How single edits to a nanobody play out against a bacterial DUF2283 domain protein

A phenylalanine on a short helix is the landmark of this site: a large aromatic side chain amid strands rich in isoleucine. The target is a DUF2283 domain-containing protein from Bacteria, and the sequence used may be one domain of it. Around the phenylalanine lie more greasy residues, several lysines and a few polar loop residues. So the site offers a binder a water-shy floor with a largely positive, polar rim.

Target sequence: MKISYDPKIDAMYICFKSGKYDRTKKITDDILVDVTKKGDVLGLEILDAKKQFGDIKQAKIEFSPKPSYQSA

Starting nanobody: QVQLVESGGGLVQAGGSLRLSCAASGYTSSIGLIGWFRQAPGKEREGVAAMLLKDGITLYADSVKGRFTISRDKGKNTVYLQMDSLKPEDTATYYCAAISFDPRGELSDQWGQGTQVTVSS

A model of the two together, with the target as the first chain:
């Protein structure tokens, strides 16, 4: 499981596994789930992440953009 | 630091039910997300269900939605996975995992050791 945080937009991404991205499901305005065609969860997008986790510092967290999923 | 211990796994017939428990200890006020993951032999680990503890939002994989329910005891550091209408394809090692925030503001993940669920036809 890989966690990344972008402090410029206060967004967190939690990557559970790699796979073929199909769509993003909206749970709330701030909580989004990326899924495969079969409905397997690839990752979780958390907007306004400080609301859920408090003040997040980047010193020891690997900063990673949202993973690119293969469409083929 | 957070420690997670799963329990409640076992052997059950298809159509049956099990309830998994995940007991969290240590610095549990720092947990932002806790959830259940599973891995069947020869397959990649996959997310099953998760809860954002601050506001209680729950998330489910499509394969378990309507059959599995994640919950917590508000006064305890225990999260449950109620598994109903079990199918042989639900057979896996089930892991509890948490994303926590240490006092220095660093995020980390913690994993339990897993509990086996076997669903026979």
């Amino acid at each position: 499981m890989k966690i990344s945080y972008d402090p410029k937009i206060d967004a967190m991404y939690i990557c559970f596994k790699s796979g073929k991205y199909d769509r993003t499901k909206k749970i709330t305005d701030d909580i989004l789930v990326d899924v495969t065609k079969k409905g397997d969860v690839l990752g979780l997008e958390i907007l306004d992440a400080k609301k859920q986790f408090g003040d997040i510092k980047q010193a020891k967290i690997e900063f990673s953009p949202k993973p690119s999923y293969q469409s083929a | 630091q957070v420690q997670l211990v799963e329990s409640g796994g076992g052997l059950v017939q298809a159509g049956g039910s099990l309830r998994l428990s995940c007991a969290a200890s240590g610095y549990t006020s720092s947990i932002g997300l806790i959830g259940w993951f599973r891995q069947a032999p020869g397959k990649e680990r996959e997310g099953v269900a998760a809860m954002l503890l601050k506001d209680g939002i729950t998330l489910y994989a499509d394969s378990v939605k309507g059959r599995f329910t994640i919950s917590r005891d508000k006064g305890k550091n225990t999260v449950y996975l109620q598994m109903d209408s079990l199918k042989p394809e639900d057979t896996a090692t089930y892991y509890c995992a948490a994303i926590s925030f240490d006092p220095r503001g660093e995020l980390s993940d913690q994993w339990g050791q897993g509990t086996q669920v076997t669903v026979s036809s």

The landmark is target Phe53. Its greasy surroundings include Met1, Ile3, Met12, Ile14, Ile31, Leu44 and Ile46, while Lys57, Gln58 and Lys60 sit in a nearby loop. The binder is a nanobody, a single domain that reaches its target mainly through three loops, CDR1, CDR2 and CDR3. The model does not settle on a docking for the starting design, so its contacts are unknown. Every effect below is read from a structure prediction model's interface score, and none has been confirmed by experiment.

In each round, the edit is made on the reference, meaning the best design so far.

1. The first edit is Ile99Leu, near the start of the binder's CDR3. With no dependable docking for the reference, nobody can say what Ile99 touches. The edit is predicted to weaken binding, so Ile99 stays. The variant has no trustworthy docking either. Both side chains are greasy and equal in size, differing only in where they branch, so shape may matter here, but the contacts cannot show it.

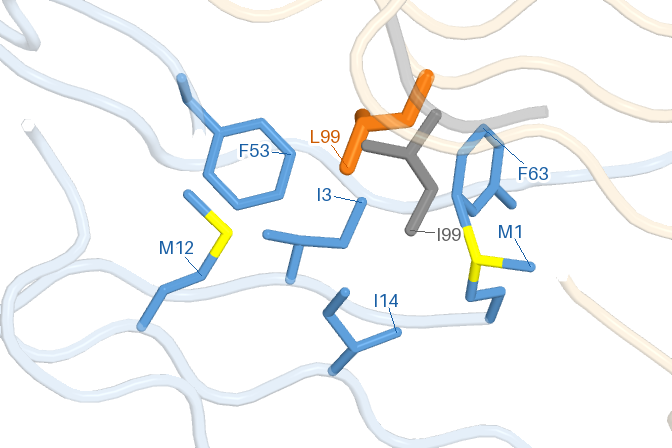
Close-up of Ile99Leu, with the old side chain in gray, the new one in orange and target residues, including Met1, Ile14 and Phe53, in blue. Each close-up shows one of several predicted models, with close polar atoms joined by dashes; some don't hold up in repeat predictions, and the text doesn't count them.

2. Glu106Tyr swaps an acidic side chain for a large aromatic one, further along CDR3. What Glu106 contacts in the reference is again unknown. The variant ranks about level with the reference, and Glu106 is kept. No reliable contacts emerge for Tyr106, so all that can be said is that losing the negative charge carries no clear predicted cost.

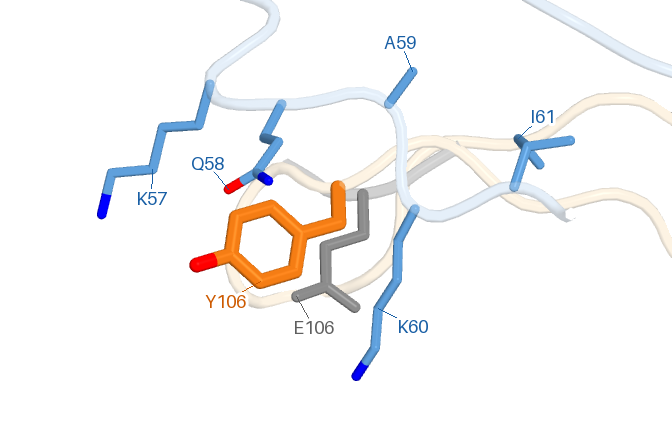
Close-up of Glu106Tyr, with target residues Lys57, Gln58, Ala59, Lys60 and Ile61 drawn.

3. Next door in CDR3, Leu107His replaces a greasy side chain with a polar ring. Leu107 has no dependable contacts to report at this stage. The edit brings a predicted loss and is dropped. His107 has no clear placement on the target, so the reason is open; a likely one is that a polar group is a poorer match for a site this greasy.

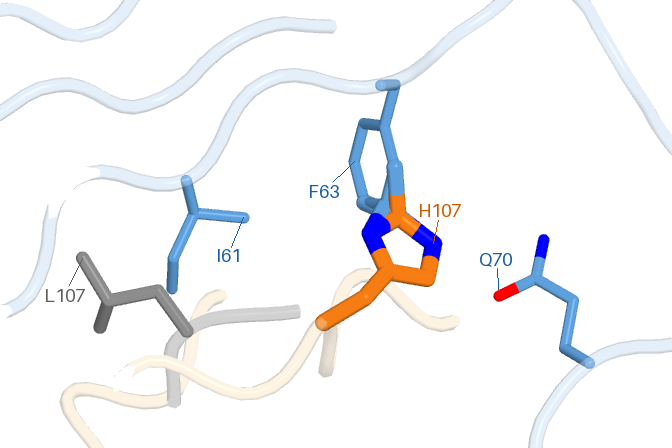
Close-up of Leu107His, with the old binder laid onto the new pose and target residues Ile61, Phe63 and Gln70 drawn.

4. Leu52Phe moves to CDR2 and trades a mid-sized aliphatic side chain for a larger aromatic one. The contacts of Leu52 are not known. This edit is predicted to strengthen binding, and it joins the reference. The model now docks the binder with confidence, and Phe52 rests against target Ile31, Ile46 and Gln52. The broader, still greasy ring probably suits the two isoleucines.

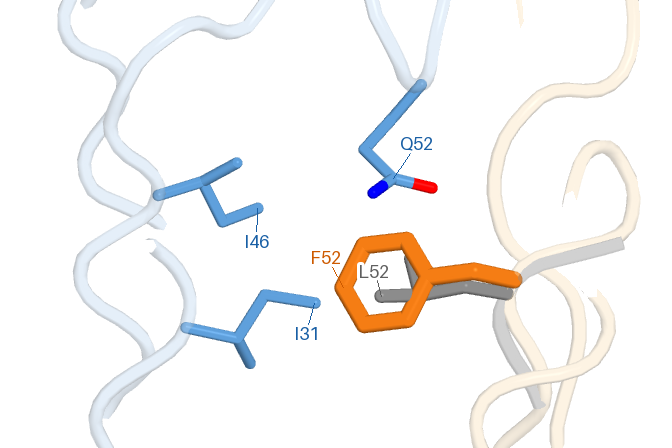
Close-up of Leu52Phe, with target residues Ile31, Ile46 and Gln52 drawn.

5. With a docking to read, Leu107 can be seen lying against target Met12 and Phe53. The edit is Leu107Ile, a change of branching at constant size. No clear change in affinity is expected, and the reference keeps Leu107. Ile107 still meets Met12, loses Phe53, and picks up Ile3 and Ile56. One greasy set of neighbors replaces another, which may be why the two come out even.

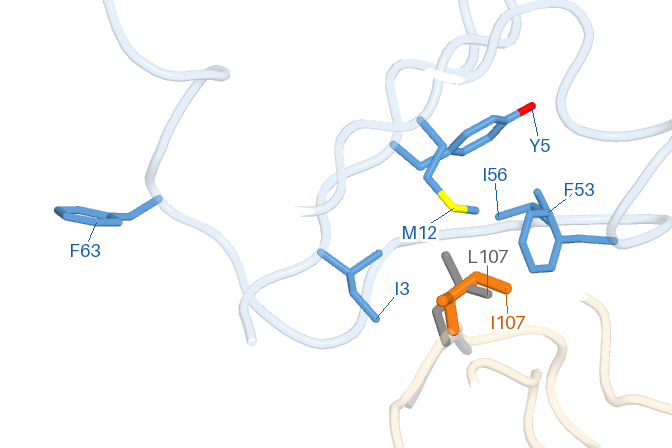
Close-up of Leu107Ile, with target residues including Ile3, Met12, Phe53 and Ile56 drawn.

6. Phe52Arg returns to the CDR2 position that holds Phe52, which lies on target Ile31, Ile46 and Gln52. The edit puts a long, positively charged side chain there. It is expected to reduce affinity by a large margin, and Phe52 remains. The model no longer finds a dependable docking, so Arg52 has no contacts to describe. A charge is a likely misfit beside two isoleucines.

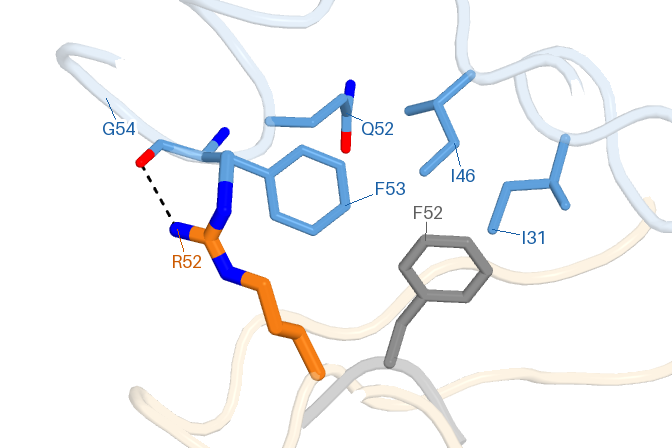
Close-up of Phe52Arg, with target residues Ile31, Ile46, Gln52, Phe53 and Gly54 drawn.

7. Ile99 in CDR3 now has visible neighbors: target Met1, Ile3, Ile14 and Phe53. Ile99Asp sets a small, negatively charged side chain among them. The variant ranks far lower than the reference and is left behind. Its docking is no longer reliable. The likely reason is that the acid gives up greasy contact and brings a charge into a pocket with nothing polar around it.

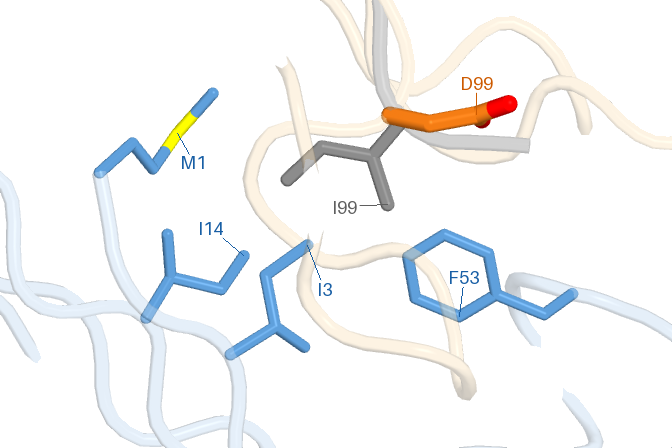
Close-up of Ile99Asp, with the variant laid onto the earlier design's pose and target residues Met1, Ile3, Ile14 and Phe53 drawn.

8. Two places along CDR3, Phe101 touches target Phe53 and Asp55. Phe101Ile replaces its aromatic ring with a smaller aliphatic side chain. The result is a large predicted gain, and Ile101 enters the reference beside Phe52. Ile101 keeps the contact with Phe53 and meets Ile56 in place of Asp55. A plausible reading is that the smaller greasy group is better matched to Ile56 than the ring was to a charged aspartate.

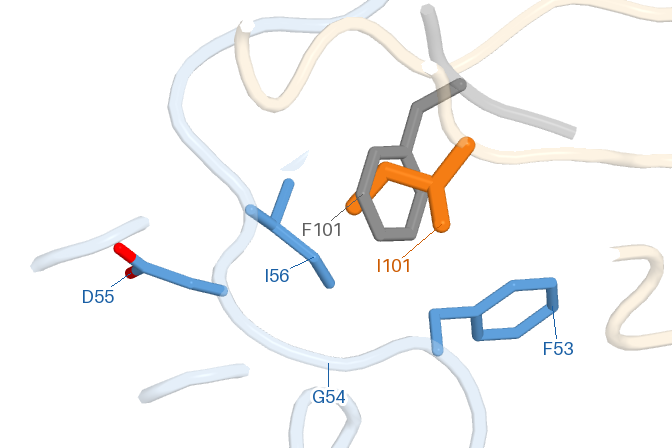
Close-up of Phe101Ile, with target residues Phe53, Gly54, Asp55 and Ile56 drawn.

9. Asp109Glu works near the end of CDR3, where Asp109 sits against target Met1. The edit lengthens the side chain and keeps its negative charge. Predicted affinity is essentially unchanged, so the reference keeps Asp109. Glu109 leaves Met1, lies against Phe63 and has its side chain hydrogen-bonded to the backbone of Ser64. The new contacts seem only to make up for the old one.

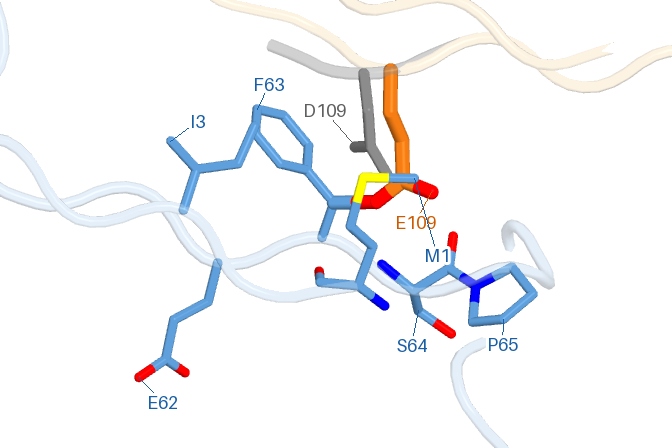
Close-up of Asp109Glu, with target residues including Met1, Phe63 and Ser64 drawn.

10. Gly105 has no side chain, but its backbone hydrogen-bonds with the backbone of target Lys57 and Gln58. Gly105Trp brings in the largest side chain of all at this CDR3 position. It is predicted to weaken binding severely, and the glycine stays. Trp105 holds no lasting contact with the target, and binder Phe37, in the framework, also loses its contact with Met1. Sheer bulk where the backbone needs to come close is the likely problem.

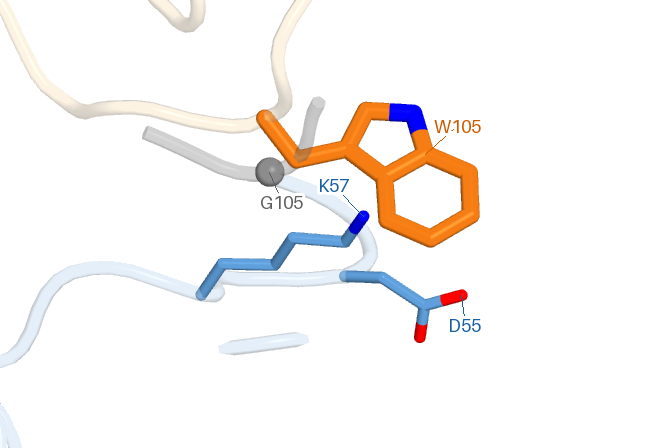
Close-up of Gly105Trp, with target residues Asp55 and Lys57 drawn.

11. Gly32Leu gives a side chain to a CDR1 glycine that only grazes target Gln52 and Phe53. A large predicted loss follows, and the reference is unchanged. No dependable docking remains from which to read contacts for Leu32. Greasiness alone should not be a handicap near Phe53, so the added size is the likelier culprit.

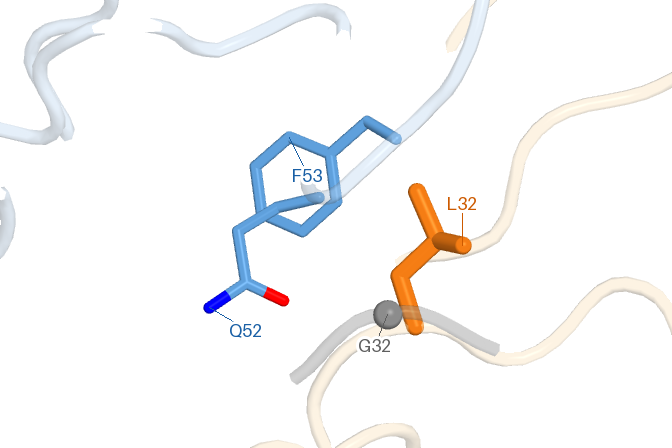
Close-up of Gly32Leu, with target residues Gln52 and Phe53 drawn.

12. Glu106 can now be seen beside target Gln58 and Lys60. Glu106His exchanges its acid for a polar ring. The variant is a near tie with the reference, which keeps Glu106. His106 stays against Gln58 and hydrogen-bonds to it, while the contact with Lys60 goes. Losing a favorable charge pairing with the lysine may be balanced by the new hydrogen bond.

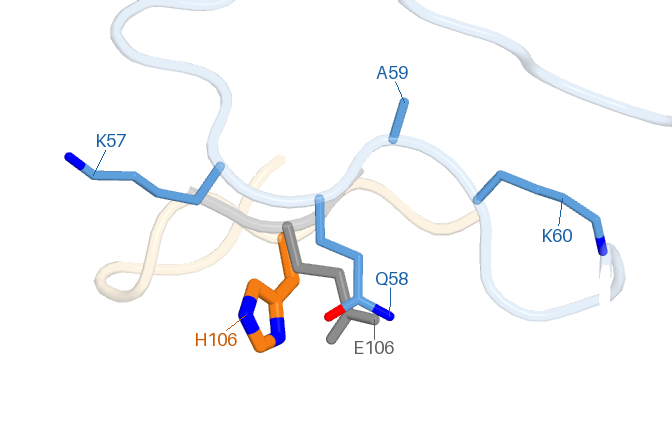
Close-up of Glu106His, with target residues Lys57, Gln58, Ala59 and Lys60 drawn.

13. In CDR2, Ile57 lies on target Thr28 and Ile31. Ile57Phe puts a bulkier aromatic ring in its place. The edit is expected to reduce affinity, and Ile57 is retained. Phe57 touches the same two residues, so the list of contacts does not account for the drop. The ring may simply be too big to fit there as neatly.

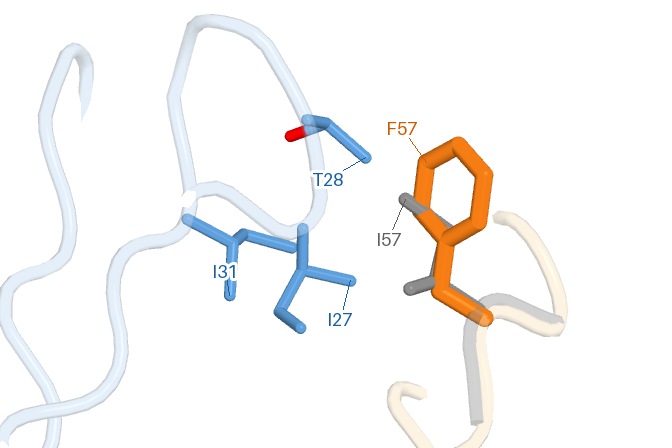
Close-up of Ile57Phe, with target residues Ile27, Thr28 and Ile31 drawn.

14. Leu33, in CDR1, sits directly on target Phe53. Leu33Tyr offers an aromatic ring with a hydroxyl group instead. This variant ranks far lower, and Leu33 holds its place. The model loses confidence in the docking, leaving nothing reliable to say about Tyr33's contacts. The extra size, the added polar group or both may be at fault, even though two aromatic rings might look like a natural pair.

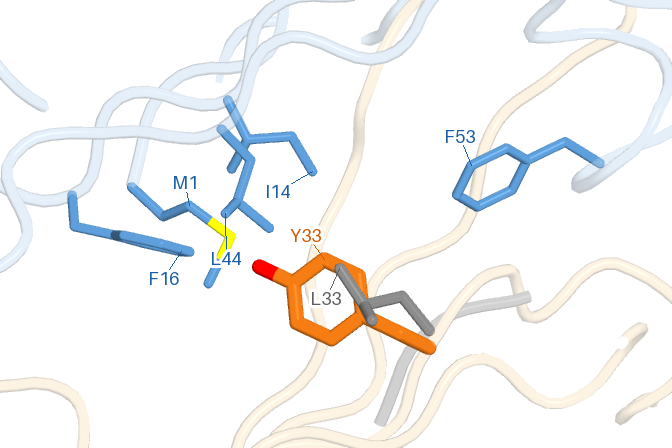
Close-up of Leu33Tyr, with the variant laid onto the earlier design's pose and target residues including Met1, Phe16 and Phe53 drawn.

15. Arg104Pro changes a CDR3 residue that makes only slight contact with target Lys57. The edit is predicted to cost a great deal of affinity, so Arg104 stays. Pro104 has no stable contact, and the binder docks differently. Binder Val2 and Leu4 now lie near Glu62, with Leu4 also on Ser64, while Leu33 loses Phe53 and Ile99 loses Met1 and Phe53. Giving up greasy contacts for polar neighbors probably explains the drop, but the contacts do not reveal why the docking moves.

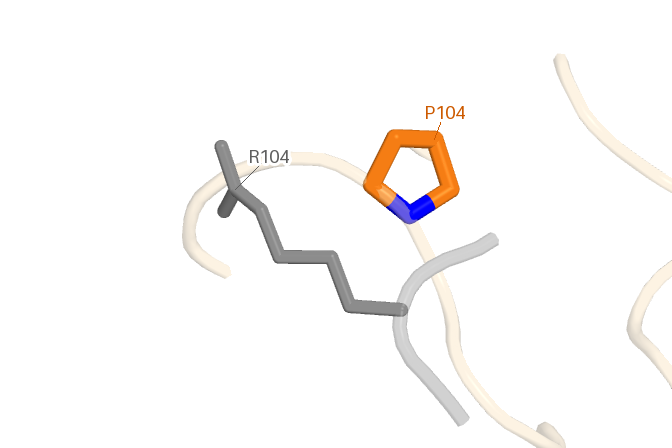
Close-up of Arg104Pro, with the old binder laid onto the new pose and no target residue close enough to be drawn.

16. Leu59, toward the end of CDR2, rests on target Ile27 and Leu44. Leu59Ile keeps the size and greasiness and moves the branch point. It is predicted to strengthen binding, and Ile59 joins Phe52 and Ile101 in the reference. Ile59 still meets Leu44 but touches Val33 instead of Ile27. That is a like-for-like exchange, so the contacts do not really explain the gain; a better fit in shape is possible.

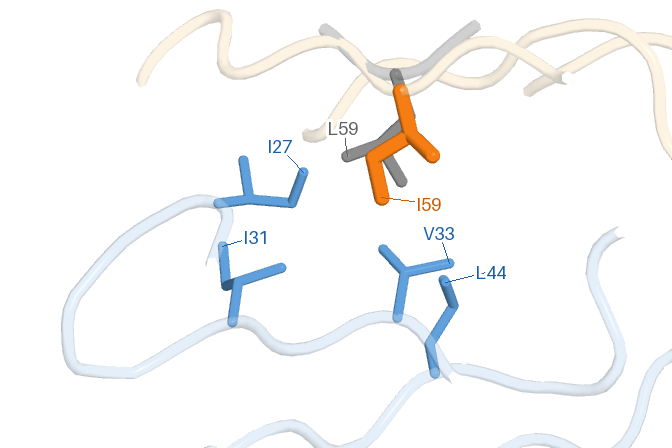
Close-up of Leu59Ile, with target residues Ile27, Ile31, Val33 and Leu44 drawn.

17. Gly105Gln tests a polar, medium-sized side chain at the glycine whose backbone bonds with that of Lys57 and Gln58. It shows a predicted loss, and Gly105 stays. Gln105 gains side-chain contact with target Asp55 and Lys57 and keeps the backbone hydrogen bond with Lys57, but the one with Gln58 is gone. The added contacts do not appear to repay that loss, and the extra size is the probable cause.

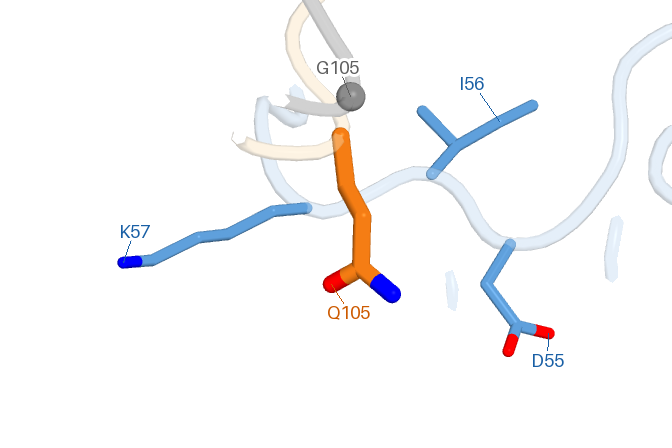
Close-up of Gly105Gln, with target residues Asp55, Ile56 and Lys57 drawn.

18. Leu33Gly goes back to the CDR1 leucine lying on target Phe53 and removes its side chain altogether. Binding is predicted to weaken greatly, and Leu33 is kept. No dependable docking survives. Glycine has nothing with which to cover Phe53, so the loss of greasy contact is the likely reason.

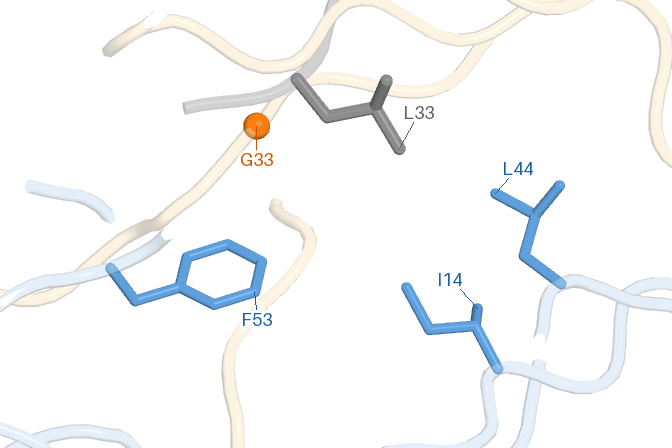
Close-up of Leu33Gly, with target residues Ile14, Leu44 and Phe53 drawn.

The best design overall is therefore the starting nanobody with Leu52Phe/Phe101Ile/Leu59Ile. It ranks far higher than the start, and the model is confident of its docking.

Final nanobody: QVQLVESGGGLVQAGGSLRLSCAASGYTSSIGLIGWFRQAPGKEREGVAAMFLKDGITIYADSVKGRFTISRDKGKNTVYLQMDSLKPEDTATYYCAAISIDPRGELSDQWGQGTQVTVSS

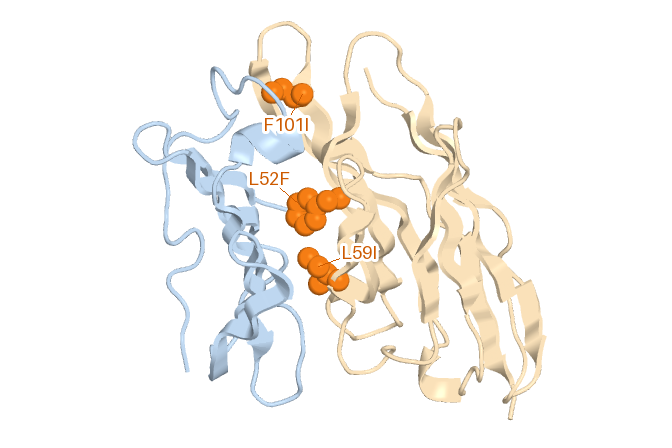
The whole final complex, with the target in pale blue, the binder in pale orange and the side chains that differ from the start as orange spheres.

What does this target want from a binder? Above all, the predictions favor greasy side chains of the right size around Phe53. In CDR1, position 33 wants leucine: both the larger, more polar tyrosine and the empty glycine are predicted to fail badly. Its neighbor, position 32, is best left as glycine, judging by the one replacement tried.

In CDR2, position 52 favors phenylalanine against Ile31 and Ile46, over leucine and far over arginine. Positions 57 and 59 favor isoleucine; phenylalanine at 57 and leucine at 59 both rank lower.

In CDR3, position 99 favors isoleucine among Met1, Ile3, Ile14 and Phe53. Aspartate is heavily penalized there, and leucine also ranks lower, though that comparison predates any clear docking. Position 101 strongly favors isoleucine over phenylalanine. Position 107 accepts leucine or isoleucine about equally, while histidine ranks lower, again in a test without a clear docking. Position 105 should stay glycine, whose backbone meets that of Lys57 and Gln58; bulky tryptophan costs more than glutamine. Proline is best avoided at 104.

Some positions are forgiving. Glutamate, histidine and tyrosine rank about the same at 106, and aspartate and glutamate do at 109.

Charge belongs at the rim. Binder Asp62 forms a salt bridge with target Arg23 and Lys25, a sensible pairing that no round tests. By contrast, binder Glu46 lies near target Asp40, and binder Lys65 near target Lys25. These like charges are untested too, and would be reasonable places to look next. In short, the predictions favor a snug aliphatic surface with one well-placed aromatic ring at position 52, a bare glycine where the backbones meet, and no charge in the greasy center.